# Side-chain replacements in a nanobody against a HlyU family regulator

The target is a HlyU family transcriptional regulator from Neptunomonas, or possibly one domain of it.

Target sequence: MSIINILTSLFSTKESREKNYQTEQYKGYVITAQPLSENGQYRINGTVTKDELSHNFIRADQFPSEALCQQETFRKAKLLIDQQGDSLFN

Starting nanobody (VHH) sequence: EVQLVESGGGVVQPGGSLRLSCAASGFTISHRIMYWYRQAAGIERELIATIINESLKEYVDSVKGRFTISRDNSENTMYLQMNSLRAEDTGLYYCARLRGRGTDELYWGQGTLVTVSS

The predicted pose of the binder on its target:
């Protein structure tokens, strides 16, 4: 099995995965939004991947809906990518 | 030099548990996607678990709910917790990482043998 197939599996919209996470590609990175459900709200949790490397980020921000949390997770991930690029994996 | 050393294999009865370890050296595992493979007699080596990070892991169906991949970044070591073992789980278990960008080539350990028999 190719590592490219594994990464592609992670980045597709998938009903067959244990969790149905949303993903977005940005500047050669893939962002996965993984909202944490806490106290009736959602906390930012996301993963940035490129090649075989990954960076997980969690923020204090909480949102009343999963969709808002996902949008903010993607926005903050894009900011991290713009600011740090591959330095995220140091 | 990149090295991966598996340990923790042994003989165990059906229904038993083992925890495999993969000690990494020559690189830091904390941001690296890491893999467990296994190879049974007469079968090609198969990917069974992937860790992207502690909140993002993937397993083949045959081990879901029984095996857990994890890592301890302070020890530079990855683990595979194997519960509810069955005869079909018998095989040589390898940890792995990709050798570089744009290739399917992997660094492998020597493997650790798991035998599930009554």

The site includes target strand residues T32, N45, T47 and L53 to N56, loop residues R17, Y21, Q34, D51 and E52, and the helical residue F89. The nanobody's CDR1 loop pairs its backbone with target E52 and S54, CDR2 lies over target Q34 and T47, and CDR3 reaches target D51 and E52. Numbering is sequential along each chain and follows no antibody scheme.

All structures and binding effects described here come from evaluating computer models, and none is measured. Each design is made from, and compared with, the current lead, initially the starting nanobody.

## L98K

L98, in the binder's CDR3, rests against target I3 and E52. With lysine in its place, predicted affinity increases greatly, and this design becomes the current lead. K98 keeps the contact with target E52 and leaves I3, while binder N53 gains a hydrogen bond to target S54. A positive side chain probably suits the neighboring glutamate better than a hydrocarbon does.

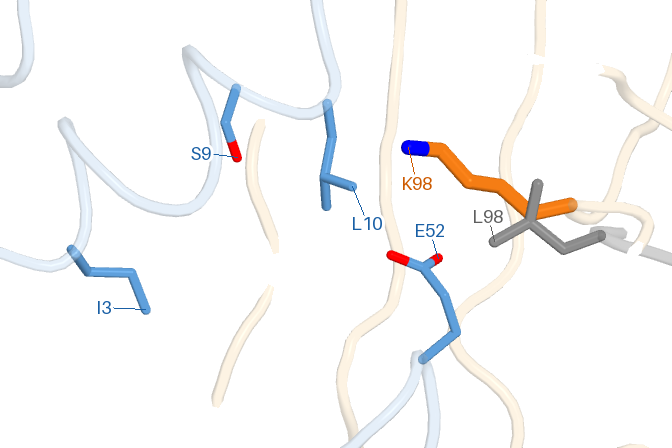
Binder L98K with target I3, S9, L10 and E52, showing the old side chain in gray, the new one in orange and target residues in blue. These views use one predicted model apiece and draw its polar contacts as dashes; some don't hold up in repeat predictions, and the text doesn't count them.

## R32H

Histidine replaces R32, a CDR1 residue that only grazes target D51, E52 and L53. The design ranks far lower and is set aside. It yields no reliable model of the complex, so its contacts are unknown. One possibility is that arginine supplies a useful charge near the two acidic residues, which a mostly neutral histidine cannot.

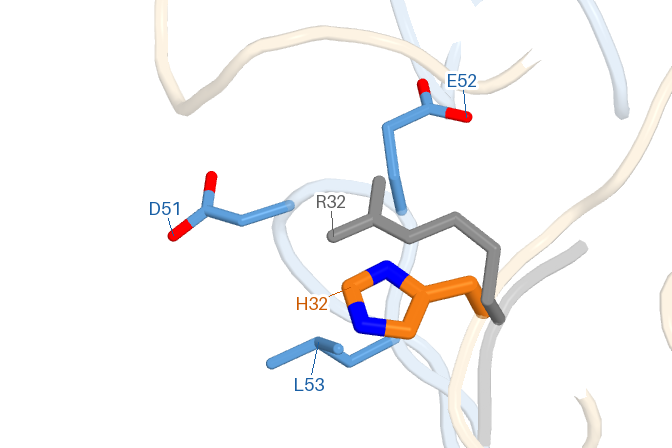
Binder R32H with target D51, E52 and L53.

## N53V and E58Q

In CDR2, N53 hydrogen-bonds to target T47 and S54 and touches N56, while binder E58 meets target L7 and forms a salt bridge with R17. Replacing them with valine and glutamine is predicted to be neutral, and the current lead stands.

The binder shifts, with V53 lying against target T47, S54 and N56, and Q58 bonding to target S9 and touching L10. Binder S55 loses a hydrogen bond to target N56, but new contacts with target M1, I3 and I6 may offset the lost polar interactions.

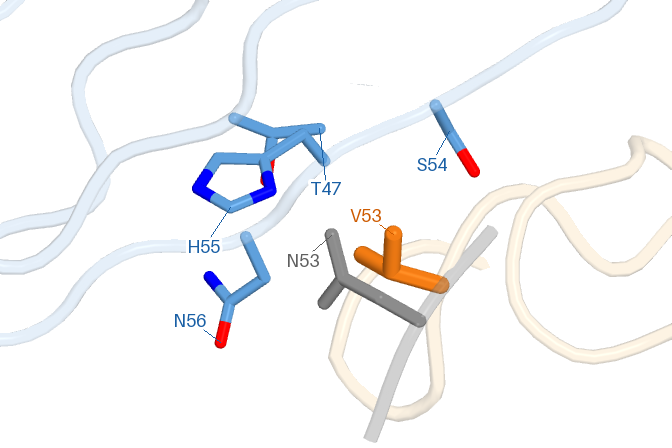
Binder N53V with target T47, S54, H55 and N56.

## R32W and T50Y

Tryptophan replaces binder R32, at the edge of target residues D51 to L53, and tyrosine replaces T50, a CDR2 residue with no consistent partner. The pair is predicted to be severely damaging and is dropped. The binder cannot be placed with confidence. Lost charge or aromatic bulk could be responsible, and the two replacements cannot be judged separately.

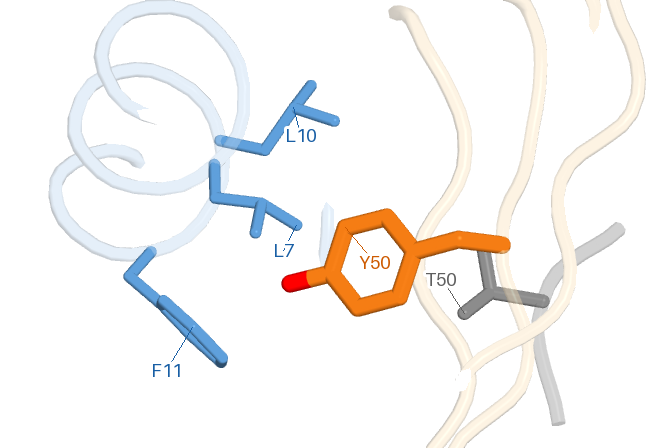
Binder T50Y with target L7, L10 and F11.

## N53S

Binder N53, which hydrogen-bonds to target T47 and S54 and touches N56, becomes serine. The replacement is expected to help and joins L98K in the current lead. S53 gives up the bond to target S54 but both bonds to and sits against T47, and binder L56 gains contact with target T32. The shorter polar side chain may let CDR2 settle more closely on the strands.

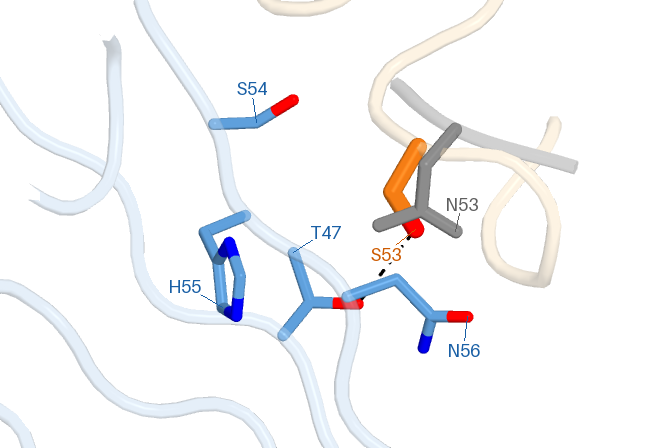
Binder N53S with target T47, S54, H55 and N56.

## R32K and T50I

In the current lead, binder R32 touches target L53, and binder T50 touches target L10. When they become lysine and isoleucine, predicted affinity decreases, so neither is kept. K32 only brushes target E52 and L53, and I50 scarcely reaches target I3, although binder E58 gains a hydrogen bond to target Y21. Since charge is preserved, looser packing at either position is a plausible cause.

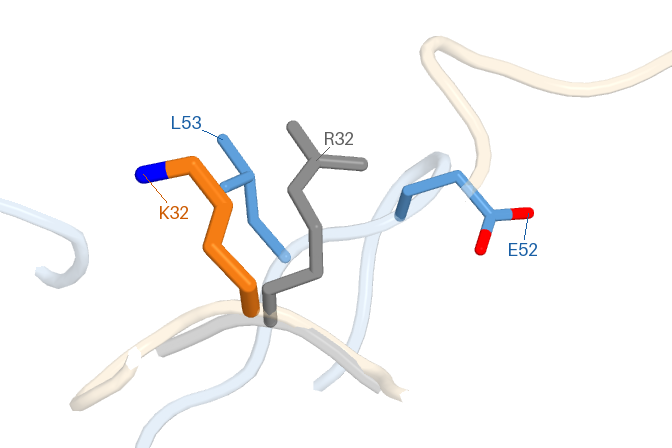
Binder R32K with target E52 and L53.

## H31M and S55L

H31 in CDR1 hydrogen-bonds to the backbone of target S54 through both its backbone and its ring, and leans on target F89. S55 in CDR2 hydrogen-bonds to target Q34, N45 and N56. A design with methionine and leucine at these positions ranks far lower and is discarded.

In the shifted complex, the backbone bonds to target S54 and Q34 survive, M31 still meets target F89, and L55 touches target I58. Both positions lose their side-chain hydrogen bonds; that loss, or the bulk of leucine, may explain the result.

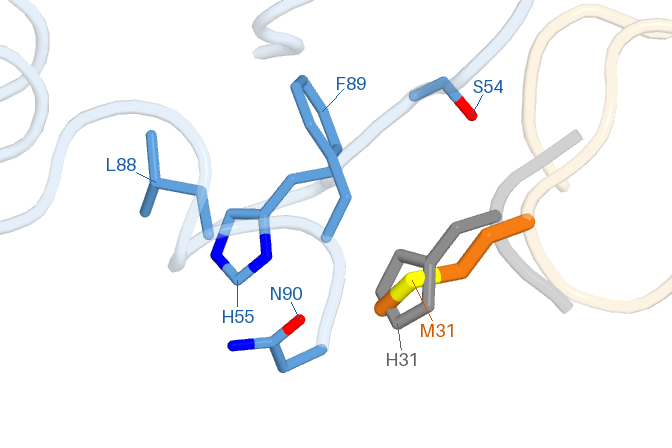
Binder H31M with target S54, H55, L88, F89 and N90.

## R99K

R99 in CDR3 has no lasting contact with the target. Lysine here is predicted to be tolerated, without benefit, and the current lead is unchanged. The binder moves, but K99 also finds no partner, which suggests that the choice between these basic residues matters little.

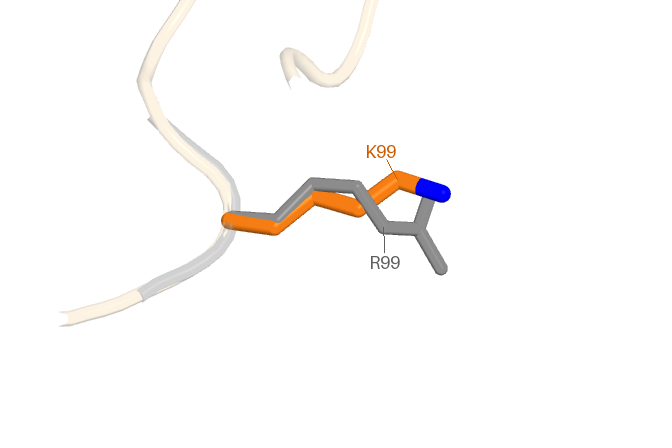
Binder R99K, with the old binder laid onto the new pose and no target residue near enough to draw.

## T50W and E54Q

Two CDR2 residues change: T50, which touches target L10, becomes tryptophan, and E54, in marginal contact with target N56, becomes glutamine. Together they are expected to hurt and are not retained. W50 lies against target I6, Q54 remains at the fringe of target N56, and the binder is displaced. Accommodating the large ring may force that movement, though an effect of the lost charge cannot be excluded.

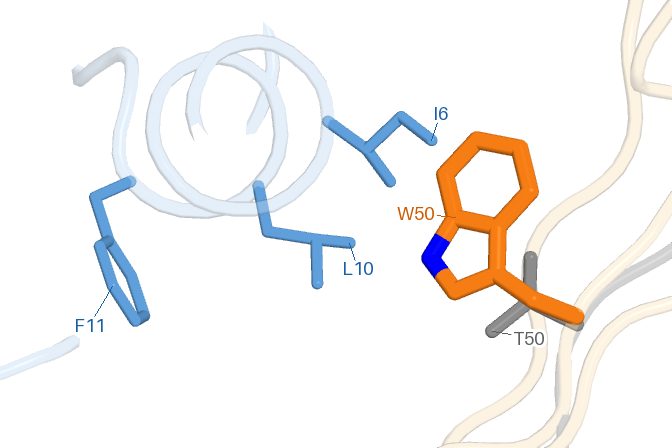
Binder T50W with target I6, L10 and F11.

## H31T and L56T

Threonine replaces both binder H31, the partner of target S54 and F89, and binder L56, which nestles among target Y21, T32, Q34 and T47. Predicted affinity decreases sharply, and the current lead stays. No dependable binding arrangement emerges. Threonine may be too short to cover either surface, but the design does not reveal which replacement costs more.

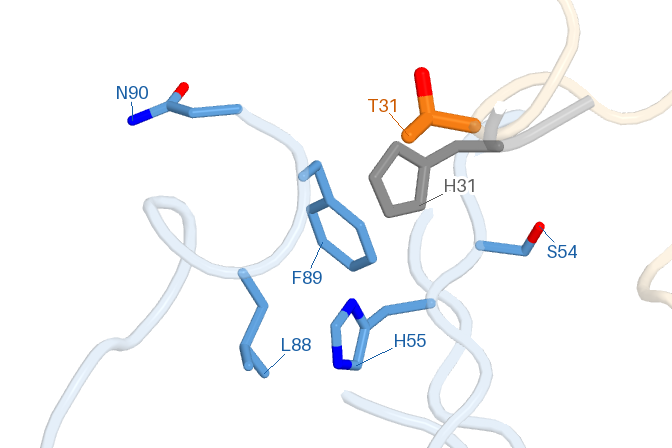
Binder H31T with target S54, H55, L88, F89 and N90.

## R101P and L106M

In CDR3, R101 touches target D51 and forms a salt bridge with it, whereas binder L106 has no regular target contact. Replacement by proline and methionine, respectively, is predicted to be beneficial, and both enter the current lead.

P101 still rests on target D51, without the salt bridge, and M106 acquires no partner. These contacts do not explain the gain. Proline might restrict the loop to a favorable shape, but neither replacement can be credited alone.

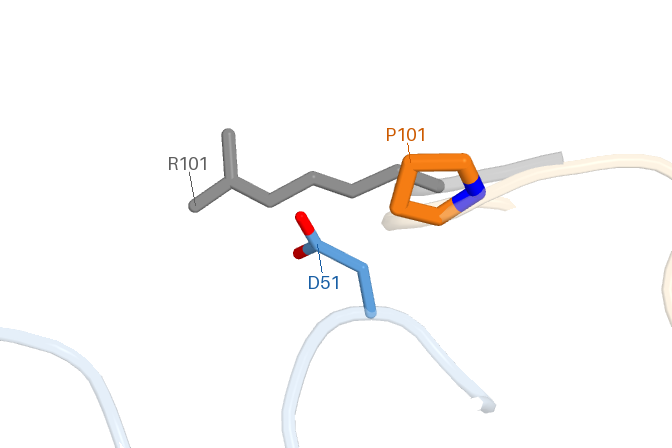
Binder R101P with target D51, the old binder laid onto the new pose.

## S55V

Valine replaces binder S55, whose hydroxyl bonds to target Q34, N45 and N56. The change is predicted to be deleterious and is not adopted. V55 retains the backbone bond to target Q34 and touches N56, but its side chain cannot form hydrogen bonds. A branched hydrocarbon seems poorly suited to this cluster of amides, consistent with the earlier design containing S55L.

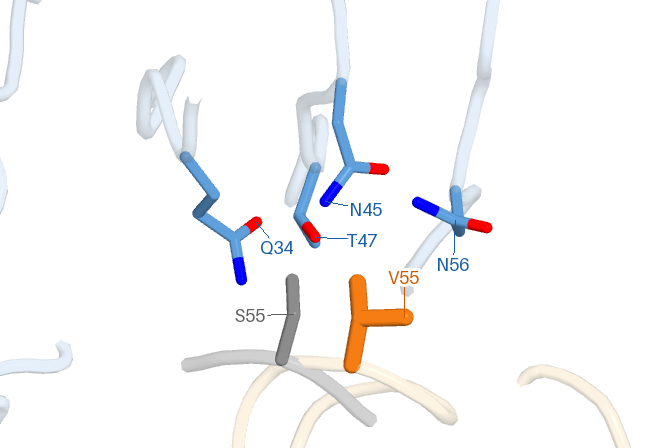
Binder S55V with target Q34, N45, T47 and N56.

## R32L and P101G

Binder R32, lightly touching target D51, E52 and L53, becomes leucine, and binder P101, resting on target D51, becomes glycine. This design ranks lower, leaving the current lead in place.

The complex rearranges so that L32 contacts target E52 while G101 hardly reaches it. That glutamate loses its hydrogen bond from binder Y35 and its contact with binder K98. Removing a charge or loosening CDR3 could each disturb this region.

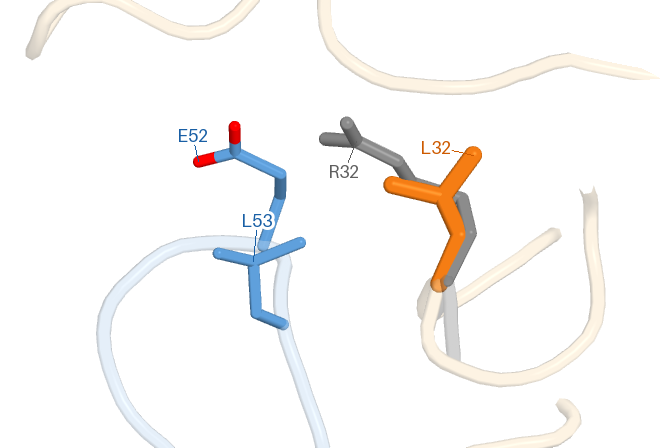
Binder R32L with target E52 and L53, the old binder laid onto the new pose.

## E54D

Binder E54, which just reaches target N56, is shortened to aspartate. Predicted affinity is essentially unchanged, and glutamate is retained. D54 has no persistent target contact, so the original one probably contributes little.

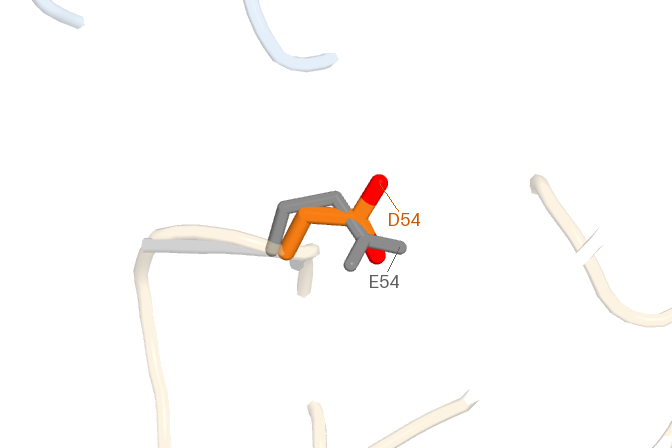
Binder E54D, with the old binder laid onto the new pose and no target residue close enough to show.

## S53R

Arginine replaces binder S53, which sits against target T47 and hydrogen-bonds to it. The replacement is expected to hurt badly and is rejected. The modelled complex is too uncertain to give contacts. A likely explanation is that arginine cannot fit where CDR2 closely approaches the target strands.

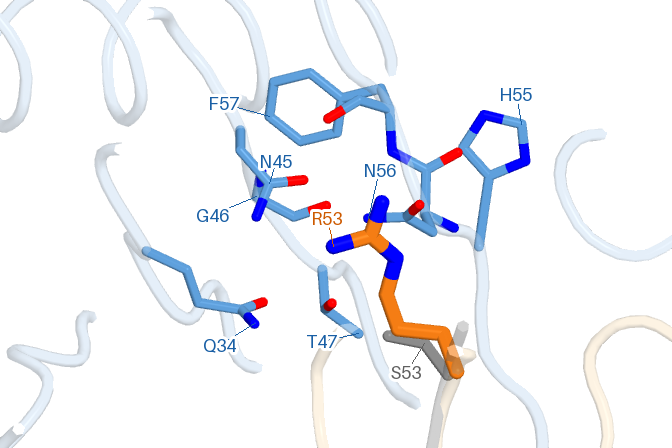
Binder S53R laid onto the earlier design's pose, with target Q34, N45, G46, T47, H55, N56 and F57.

## S53A and L56I

Binder S53, bonded to target T47, becomes alanine, and binder L56, in contact with target Y21, T32, Q34 and T47, becomes isoleucine. The pair is predicted to be strongly deleterious and is not carried forward.

A53 still touches target T47 but cannot hydrogen-bond to it, I56 no longer reaches target Y21, and binder S55 loses its bond to target N45. The fit of CDR2 appears sensitive to a missing hydroxyl, a relocated methyl branch, or both.

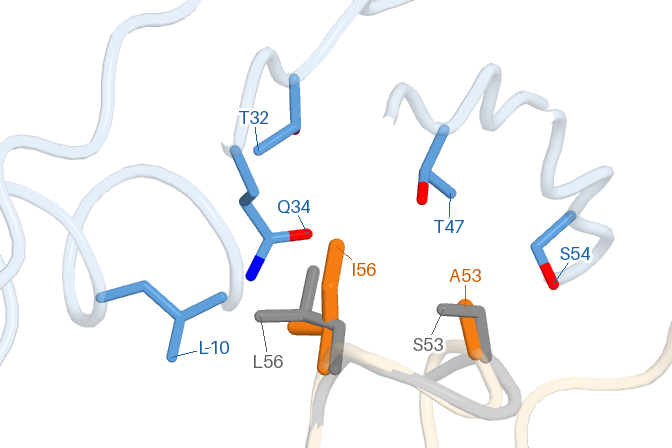
Binder L56I and S53A with target L10, T32, Q34, T47 and S54, the old binder laid onto the new pose.

## I29V

I29 in CDR1 makes no sustained contact with the target. Trimming it to valine is predicted to be neutral, and the current lead keeps isoleucine. V29 likewise has no partner, so the missing carbon probably matters little to the interface.

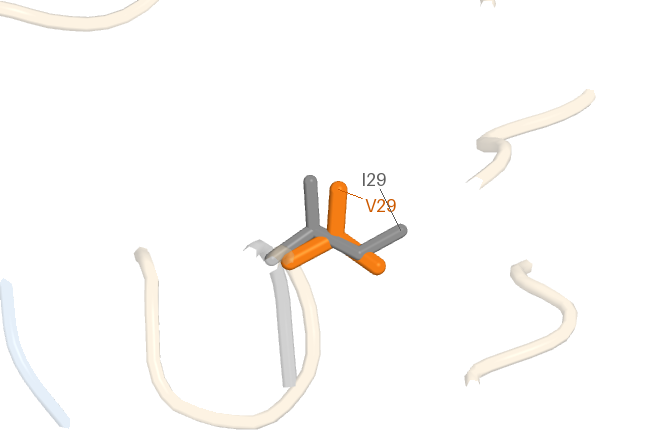
Binder I29V, with the old binder laid onto the new pose and no target residue within drawing range.

## R32S

Serine replaces binder R32, which skims target D51, E52 and L53. The design ranks far lower and is set aside. S32 remains in faint contact with target E52 and L53, and the binder shifts, with H31 gaining a hydrogen bond to the backbone of target F89 and a contact with N90. The contacts alone do not account for so large a decline; lost attraction to the acidic loop may contribute.

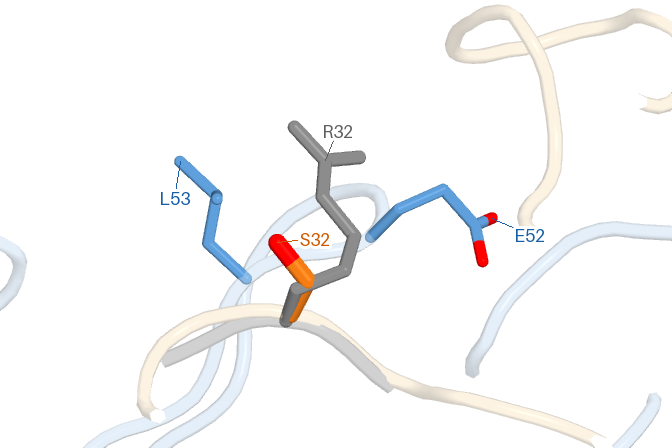
Binder R32S with target E52 and L53, the old binder laid onto the new pose.

## S55G

Glycine removes the side chain of binder S55, which bonds to target Q34, N45 and N56. The design ranks about level with the current lead, which keeps serine.

As the binder adjusts, the G55 backbone hydrogen-bonds to target N45 and N56. Binder S53 gains contact with target N56, and binder E58 bonds to target Y21. Glycine apparently lets the backbone stand in for the hydroxyl, as valine and leucine do not.

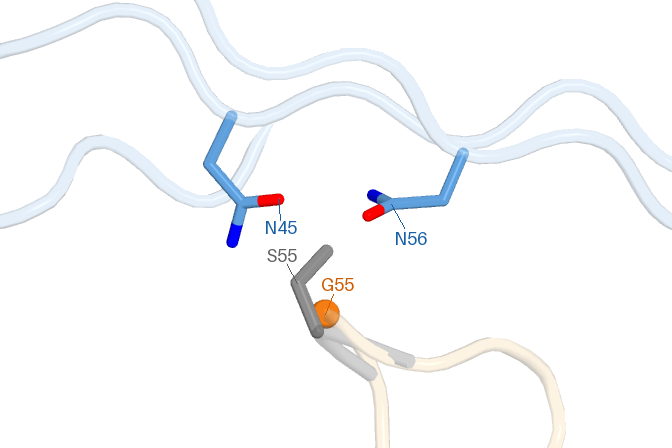
Binder S55G with target N45 and N56, the old binder laid onto the new pose.

## The design with N53S, L98K, R101P and L106M

The best design overall carries these four replacements. It ranks far higher than the starting nanobody, and its interface is predicted with confidence.

Final sequence: EVQLVESGGGVVQPGGSLRLSCAASGFTISHRIMYWYRQAAGIERELIATIISESLKEYVDSVKGRFTISRDNSENTMYLQMNSLRAEDTGLYYCARKRGPGTDEMYWGQGTLVTVSS

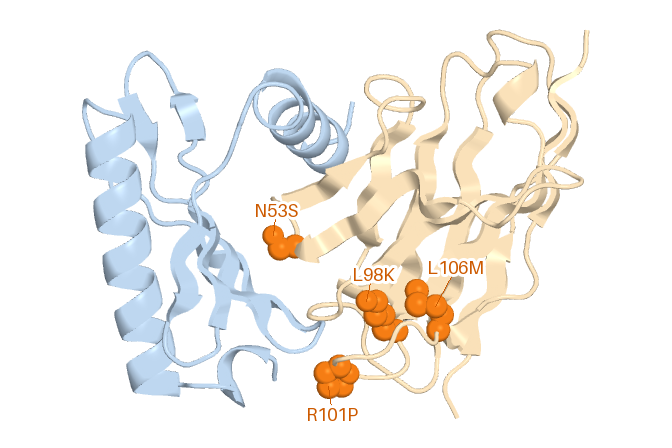
The whole final complex, with the target in pale blue, the binder in pale orange and side chains that differ from the start as orange spheres.

## What the predictions favor against this target

At the target's acidic loop, the predictions favor lysine over leucine at binder position 98. In the final model it forms a salt bridge with target E52, which also accepts a hydrogen bond from binder Y35. Arginine is favored at binder position 32 despite its light contacts: every design lacking it ranks lower, although only histidine and serine are tested alone. Positive charge is not required throughout, since P101, paired with M106, is preferred to an arginine that bridges to target D51.

Along the target strands, binder H31 and I33 pair their backbones with target S54 and E52, and the histidine also rests on target F89. In CDR2, the models favor small residues that can hydrogen-bond: serine at 53 for target T47, and serine or glycine at 55 for the target's amides. Beside them, binder L56 supplies a hydrophobic side chain spanning target Y21, T32, Q34 and T47. The case for keeping binder H31 and L56 rests on paired replacements.

The changes to avoid in the binder are arginine at 53, branched hydrophobic residues at 55, loss of R32 and, less certainly, larger residues at 50. Conservative replacements at binder positions 29, 54 and 99, which have little or no target contact, are predicted to be tolerated but bring no gain.